# A minibinder against a Shewanella DUF2390 protein

A tyrosine, ringed by aromatic, aliphatic and lysine side chains from the binder, marked the site on this target, a DUF2390 domain-containing protein from an uncultured Shewanella species. Every structure and outcome here was computed, and none was confirmed by experiment.

The target sequence: MEKAHTHSLNWLRSHLKPTLWAECDVLYARDPKGYITLQDTYQLNVNLLLLAQWLDNLHIEHQSLILNTAIWSELNSKVKAHDQNALIPYRQHRRASKSRLSASQYQHMLKKELLLERQTQQFILTELDVILQHADNKDINITPIENINRQTADSEQINHSRNADAYLSLFS

The starting binder, 63 residues long: VLTFDELVSSGLISPWVLYVFLKIFRKKGGKGNEEEVLAAILAALADSDDDDDDAASRYRRLR

Predicted structure:
Amino acid sequence: MEKAHTHSLNWLRSHLKPTLWAECDVLYARDPKGYITLQDTYQLNVNLLLLAQWLDNLHIEHQSLILNTAIWSELNSKVKAHDQNALIPYRQHRRASKSRLSASQYQHMLKKELLLERQTQQFILTELDVILQHADNKDINITPIENINRQTADSEQINHSRNADAYLSLFS
Amino acid sequence: VLTFDELVSSGLISPWVLYVFLKIFRKKGGKGNEEEVLAAILAALADSDDDDDDAASRYRRLR
Repeated sequence: MEKAHTHSLNWLRSHLKPTLWAECDVLYARDPKGYITLQDTYQLNVNLLLLAQWLDNLHIEHQSLILNTAIWSELNSKVKAHDQNALIPYRQHRRASKSRLSASQYQHMLKKELLLERQTQQFILTELDVILQHADNKDINITPIENINRQTADSEQINHSRNADAYLSLFS
Repeated sequence: VLTFDELVSSGLISPWVLYVFLKIFRKKGGKGNEEEVLAAILAALADSDDDDDDAASRYRRLR
């Protein structure tokens, strides 16, 4: 096992803390409706999209750490199954109920939906940690930052310039 | 894409969300010039079930 990949995996796993979602809240707050529109139009998962964006903002020892498509596919599949049990049906019920509820009742539904979002966020961190525990060096691409200009000019060389692109590749 | 700055400066979409929209639109086989892409973005924003306040509520109470 290559030490550079093991070090980066251990670093990432130690940073999969609930506090990362506070940084994601900052990203989301820049365009809340934009993220929801992407979710509604293309069935993207907003929490996974924000996670990908958060990972793409990280630089570890002058390197970008990019999870491969297989990791994103497994994580997406697990999160989709998780959200189908509670969050997605509840959101559908909230949206369908809006016109029949008082303002107070509707705010209660929004509050409960937010709690279900928090449960999904914790589920994502737990499952990603399990996935990374079993990952090896082929599952993670580490791209030196000194190739940034080359990578932007020749983005097809490795096809993994961003975690966001790896996640989006699941939806072709 | 030429309207990238105009759409962003109008406040309808953030630069990063626009980037994602353009990427997934093309991956789904979307074709067209800048005007056709703009129309697709505006239509998607108009069709969303949640208004701006509902979308913002998703994270406000975590703060």

That tyrosine was Y42. The binder's helix 2 lay across it and the neighbouring L38, L49 and L168, while an acidic loop faced R94, R95 and K98, and helix 4 reached Y28. Names like these denote target residues unless assigned to the binder, and "position" always refers to the binder. Each trial was compared with the parent, the best design up to that point.

## Helix 2 and the C-terminal end

Trial 1 combined S to A at position 14 with V to A at position 20. The serine had hydrogen-bonded to D31, and the valine had packed against L38, L49 and L168. With these substitutions, binding would probably be severely compromised. Position 14 kept its backbone hydrogen bond but lost that of the hydroxyl, and position 20 no longer reached L49. An underfilled leucine patch was a plausible cause, though the two effects could not be separated.

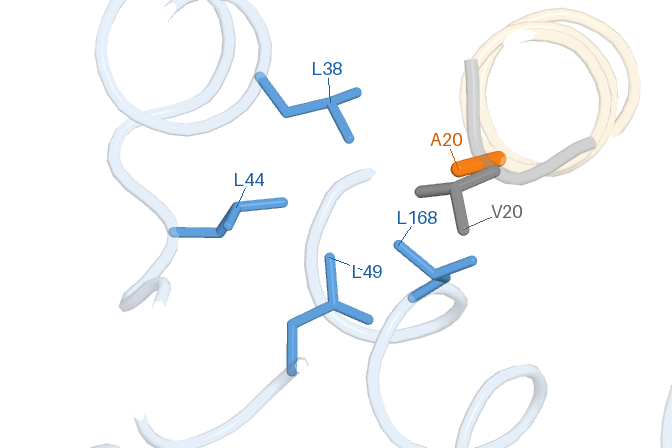
V to A at position 20 near L38, L49 and L168, with the old side chain gray, the new one orange and target residues blue. In every panel, a dashed line is a polar contact in that particular model; the text goes by what most predictions agree on, which may be fewer bonds.

Trial 2 made Y to F at position 59 and L to R at position 62. The tyrosine had touched D25, Y28 and L50 and hydrogen-bonded to N47; the leucine had no stable partner. In this variant, the predicted association was about as strong as in the parent. The phenylalanine lay against D25, Y28 and L114, and the arginine found no lasting contact, so the bond to N47 seemed dispensable.

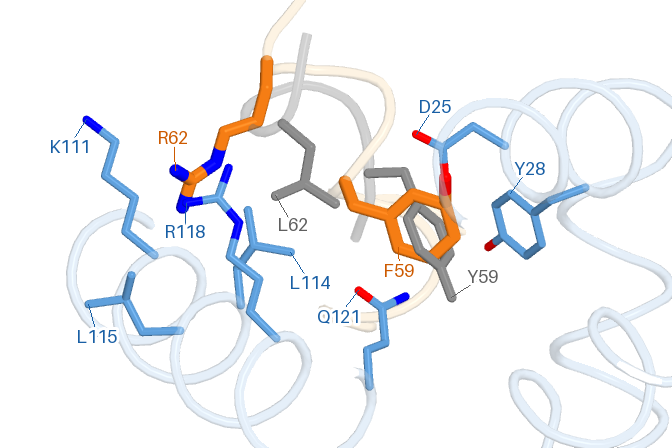
Y to F at position 59 and L to R at position 62, near D25, Y28 and L114.

Trial 3 paired F to L at position 21, where the ring had rested on L38 and Y42, with L to E at position 45, which had packed on T37 and made a backbone hydrogen bond to K33. The binder bearing these was predicted to stick far worse than the parent. No reliable pose emerged. Losing the ring or putting a charge against T37 could each have been responsible.

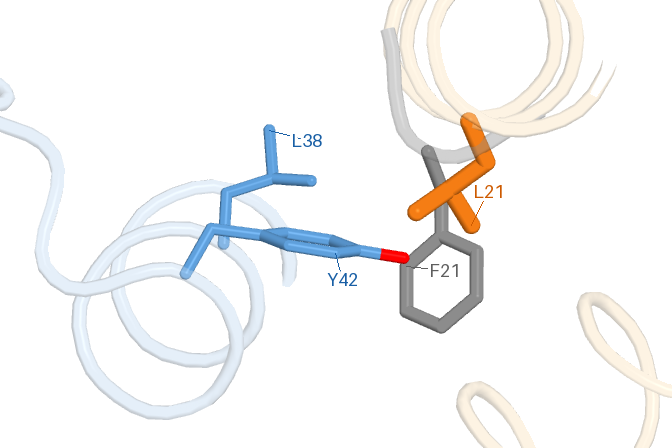
F to L at position 21, with L38 and Y42.

## Helix 2 and the approach to the acidic loop

Trial 4 introduced K to H at position 23, formerly against L168, and S to Y at position 48, formerly hydrogen-bonded to D40. Binding would probably suffer from this pair. The histidine touched D165 and L168, while the tyrosine left D40 for K33 and I36, and the pose shifted. Accommodating a rigid ring may have displaced the binder, but the histidine could also have contributed.

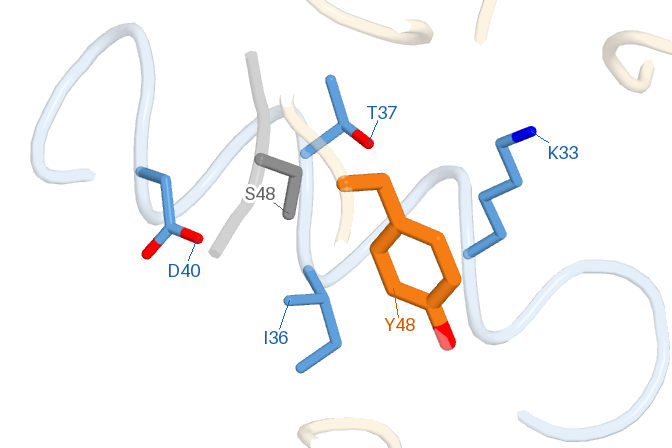
S to Y at position 48, with K33, I36, T37 and D40.

Trial 5 made W to N at position 16 and K to F at position 28. The tryptophan had packed against Y35, Q53 and A164, and the lysine against Y42. The modelled interaction was weaker than in the parent. The asparagine held only Q53, adding a backbone hydrogen bond, and the phenylalanine settled on nothing. A small amide was probably a poor replacement for an aromatic face, although position 28 had lost its contact too.

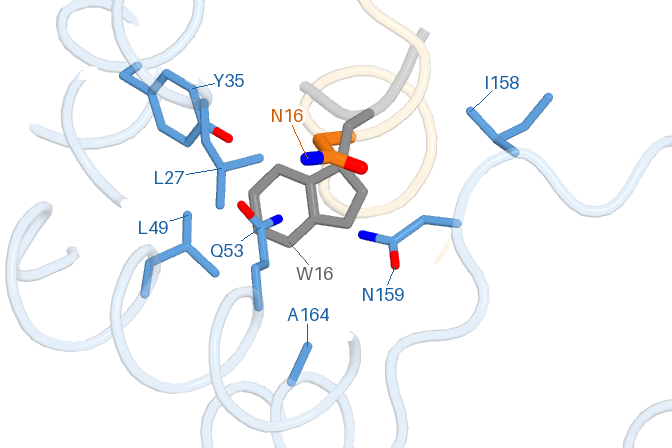
W to N at position 16, with Y35, L49, Q53 and A164.

Trial 6 took Y to A at position 59, removing the ring that had met D25, Y28, N47 and L50, and R to K at position 63, which had no regular partner. This binder was expected to hold about as well as the parent. Neither new residue engaged the target consistently. For all its contacts, the tyrosine apparently contributed little.

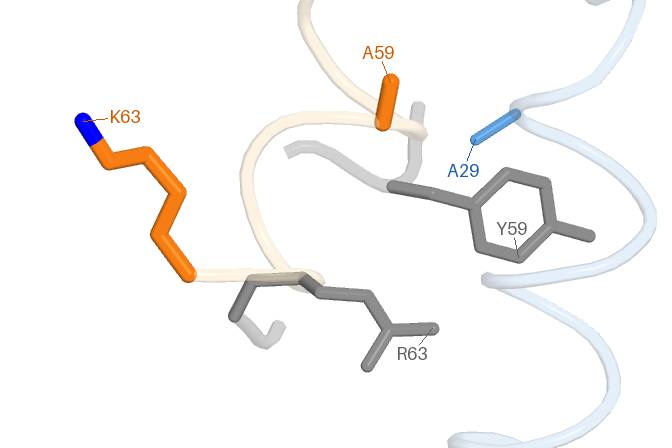
Y to A at position 59 and R to K at position 63 near A29, with the old binder laid onto the new pose.

Trial 7 combined L to H at position 45, which had engaged T37 and K33, with D to N at position 49, which had leaned on R95. These substitutions would probably impair binding. The histidine touched K33 but lost T37 and the backbone hydrogen bond; the asparagine stayed on R95 and gained a backbone bond to D40. Together with trial 3, this hinted that position 45 preferred a nonpolar side chain, though neither trial tested it alone.

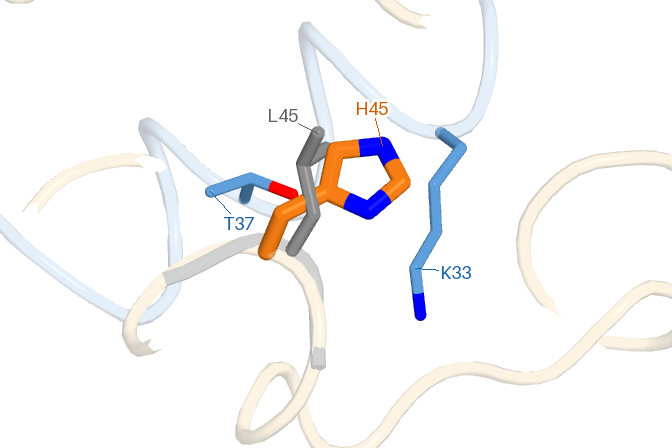
L to H at position 45, with K33 and T37.

Trial 8 made W to F at position 16, the residue against Y35, Q53 and A164, and D to N at position 51, which had formed a salt bridge with K98. Predicted binding was about as strong as in the parent. The pose shifted, but the phenylalanine kept the tryptophan's partners, and the asparagine turned to D40 and R95. A single aromatic ring appeared sufficient at position 16.

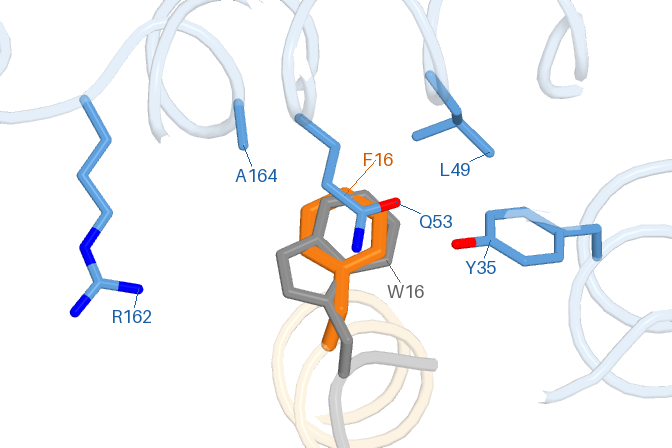
W to F at position 16, with Y35, L49, Q53 and A164.

Trial 9 paired V to T at position 20, amid L38, L49 and L168, with S to K at position 48, the hydrogen-bond partner of D40. The resulting binder was predicted to stick much less well than the parent. The threonine kept the same neighbours, while the lysine touched I36 and T37 and bridged to D40, close to the like charge of R95. The pose moved. Threonine has nearly valine's shape, so burying its hydroxyl among leucines was a likely cost, with the lysine's share unresolved.

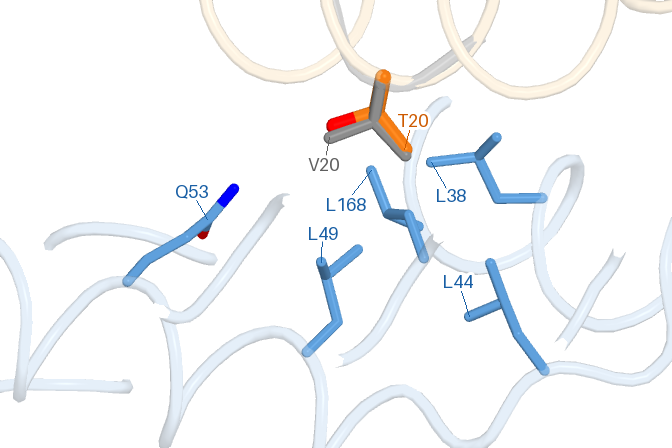
V to T at position 20, with L38, L49 and L168.

## Helix 4 and the flanks of helix 2

Trial 10 made R to V at position 58 and L to N at position 62. The arginine had packed on Y28, I36 and V46 and bridged to E117, near the positive R91; the leucine had been unengaged. Binding would probably be left much as it was. In a shifted pose, the valine had no stable contact and the asparagine only grazed E117, R118 and Q121. Perhaps repulsion from R91 had offset the salt bridge, or this end simply mattered little.

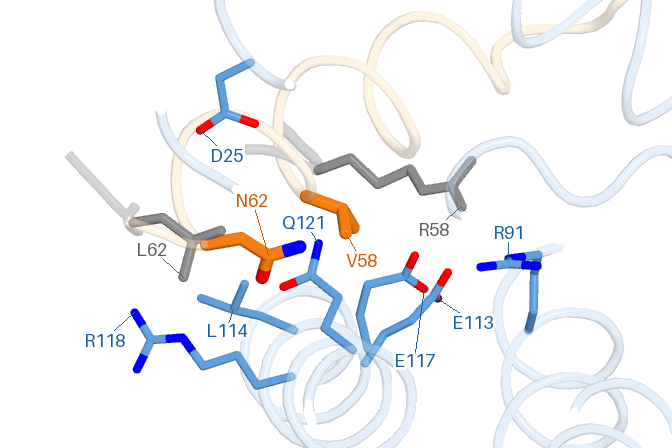
R to V at position 58 and L to N at position 62, near R91, E117, R118 and Q121.

Trial 11 introduced I to V at position 13, which had only brushed D31, and R to Q at position 63, which had no lasting partner. The computed interaction was about as strong as the parent's. The valine still brushed D31 and the glutamine stayed free, as suited two peripheral positions.

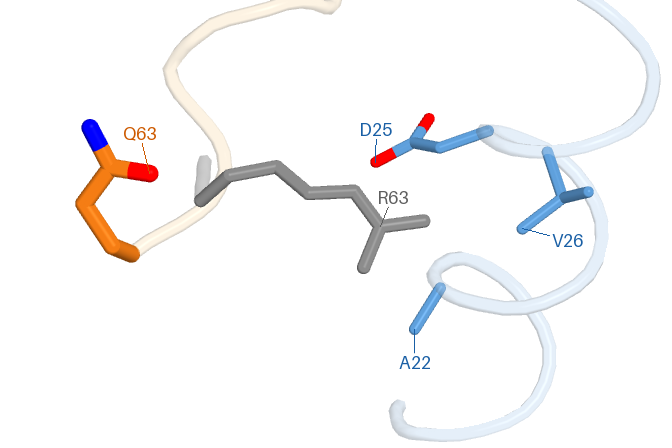
R to Q at position 63, near A22, D25 and V26.

Trial 12 combined I to V at position 24, against Y42, L168 and F171, with K to E at position 27, against L168, S169 and S172. This binder was expected to stick about as well as the parent. The valine lost F171 and the glutamate kept only S172. This end of helix 2 seemed to tolerate both trimming and charge reversal.

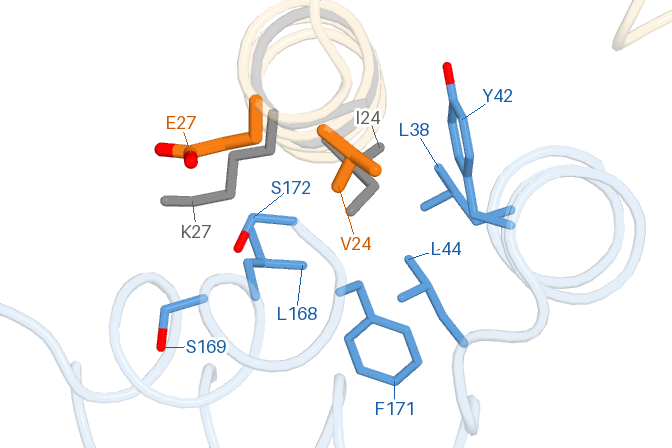
I to V at position 24 and K to E at position 27, with Y42, L168, F171 and S172.

## The face around Y42

Trial 13 made F to H at position 21, the ring on L38 and Y42, and repeated R to Q at the unengaged position 63. Binding would probably be compromised. The histidine kept both neighbours and even hydrogen-bonded to Y42, but the pose shifted. Because the glutamine had been tolerated in trial 11, the histidine was the likely cause: a polar ring apparently could not replace a large hydrophobic one.

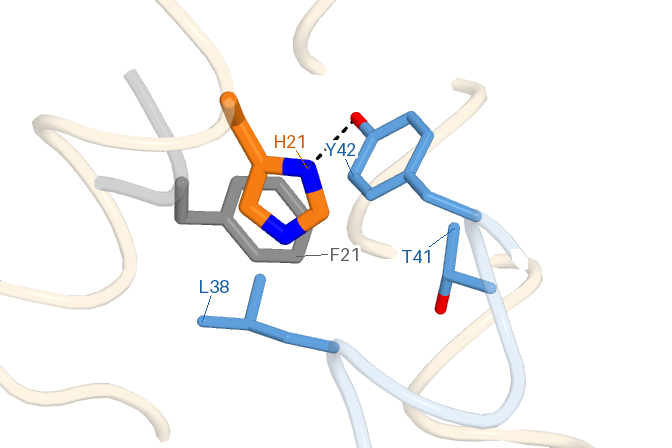
F to H at position 21, with L38, T41 and Y42.

Trial 14 paired F to E at position 21, again removing the ring from L38 and Y42, with F to I at position 25, which had barely reached Y42. The predicted association was far weaker than in the parent. No dependable pose was found. A carboxylate would be costly to bury here, and every variant lacking the phenylalanine at position 21 had fared poorly.

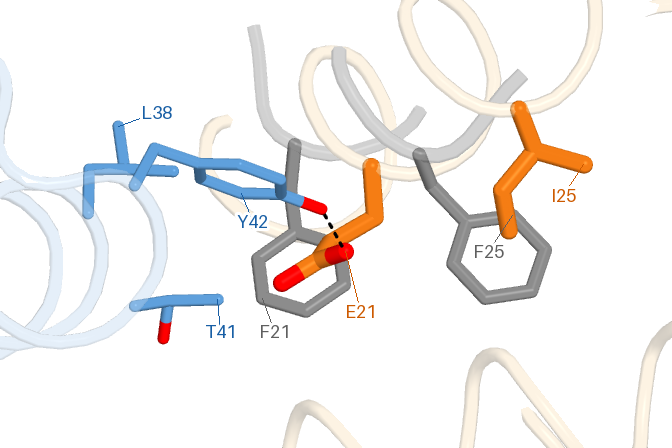
F to E at position 21 and F to I at position 25, with L38, T41 and Y42.

Trial 15 made Y to R at position 19, which had hydrogen-bonded to D165, and A to M at position 44, which had grazed T37 and T41. The binder bearing these was predicted to stick better than the parent, and both substitutions were carried forward. The arginine had no steady partner, whereas the methionine reached Y42, and the binder's F21 gained G34 and T37. Extra nonpolar packing around Y42 was an attractive explanation, but neither substitution was tested alone. The binder's S14 also lost its side-chain bond to D31, which pointed back to position 20 as the likelier problem in trial 1.

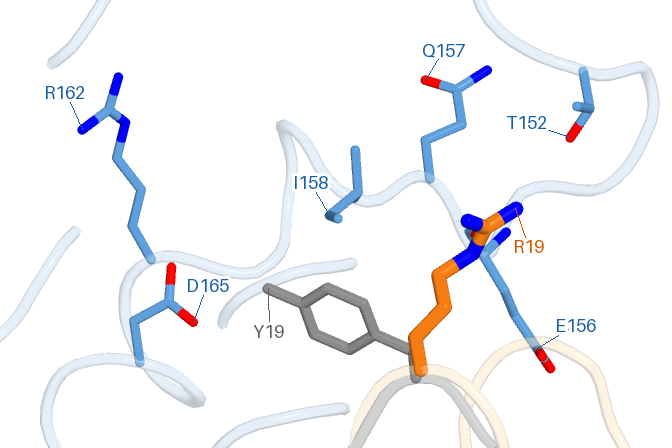
Y to R at position 19, with E156, R162 and D165.

## Position 16 and the acidic loop

Trial 16 introduced W to F at position 16, which in the new parent touched Y35, L49 and Q53, and D to E at position 52, which had skimmed K33. These would probably leave binding essentially untouched. The phenylalanine kept those contacts and added A164, and the glutamate had no stable partner. Once more, the smaller ring appeared adequate.

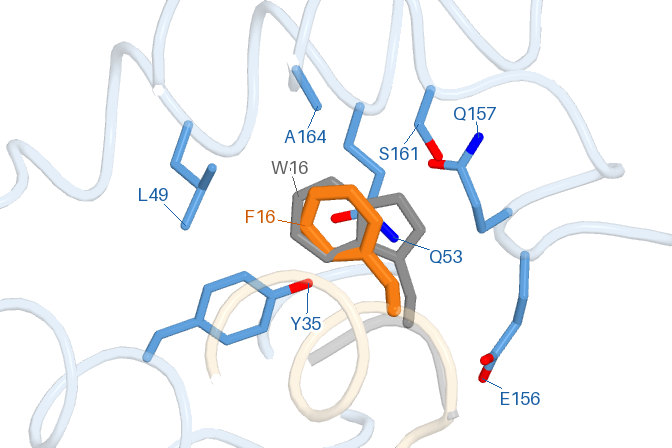
W to F at position 16, with Y35, L49, Q53 and A164.

Trial 17 combined S to R at position 48, now only lightly touching K33 and T37, with S to K at position 57, which had rested on L110. Modelled binding was about as strong as in the parent. The arginine packed on K33, I36 and T37 and bridged to D40, though near R95; the lysine left L110, and the binder's M44 left Y42. Gains and losses may have cancelled. Position 48 could accept a long cation in this parent, which strengthened the suspicion against the threonine in trial 9.

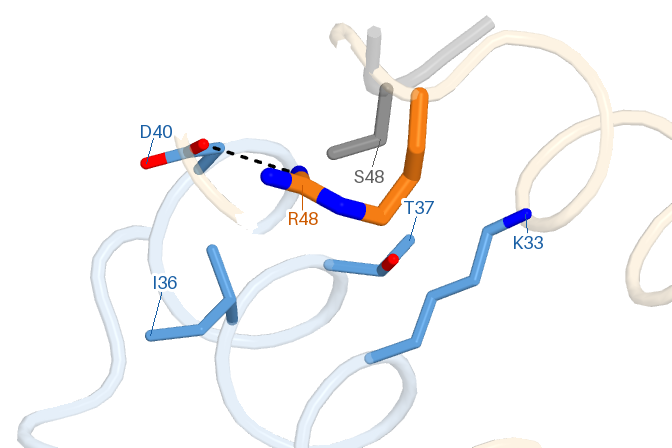
S to R at position 48, with K33, I36, T37 and D40.

Trial 18 made W to F at position 16, against Y35, L49 and Q53, and D to A at position 49, which had no consistent contact in this parent. This binder was predicted to hold the target better than the parent, and both substitutions were kept. The phenylalanine again added A164, the alanine packed on R95, and the binder's D50 gained a salt bridge to R94. Since the phenylalanine had twice appeared in variants with little predicted change, the alanine was the likelier contributor, perhaps by easing charge crowding in the acidic loop.

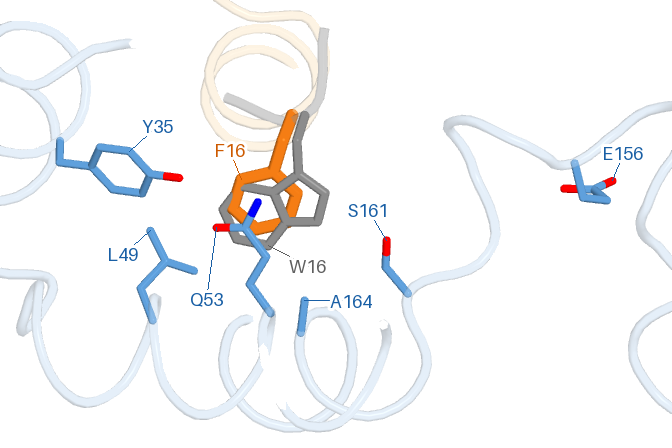
W to F at position 16, with Y35, L49, Q53 and A164.

## What the target wants

The best design came from trial 18 and carried the binder residues F16, R19, M44 and A49. It was predicted to bind better than the start, with a confidently modelled interface.

Its sequence: VLTFDELVSSGLISPFVLRVFLKIFRKKGGKGNEEEVLAAILAMLADSADDDDDAASRYRRLR

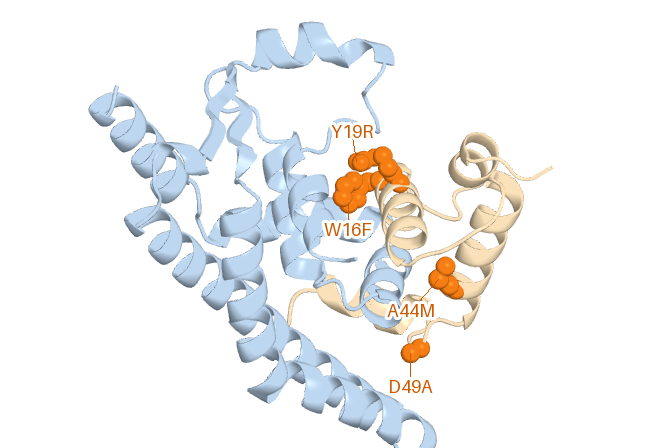
The final complex, with the target pale blue, the binder pale orange and the side chains that differ from the start as orange spheres.

The predictions favored a hydrophobic face on helix 2: phenylalanine at position 21 against L38 and Y42, valine at position 20 among L38, L49 and L168, and an aromatic ring at position 16 against Y35 and Q53. Beside it, they favored leucine at position 45 on T37 and, less certainly, methionine at position 44 on T41 and Y42, which arrived together with arginine at position 19.

In the loop, the best model placed alanine at position 49 and kept aspartates at positions 50, 51 and 54 facing R94, R95 and K98, although not every salt bridge appeared necessary. Positions 57 to 59, 62 and 63 tolerated substitution despite several losing contacts. What the predictions disfavored was shrinking the side chains at positions 20 and 21, or putting polar or charged groups at positions 16, 20, 21 and 45, even where they offered a new hydrogen bond.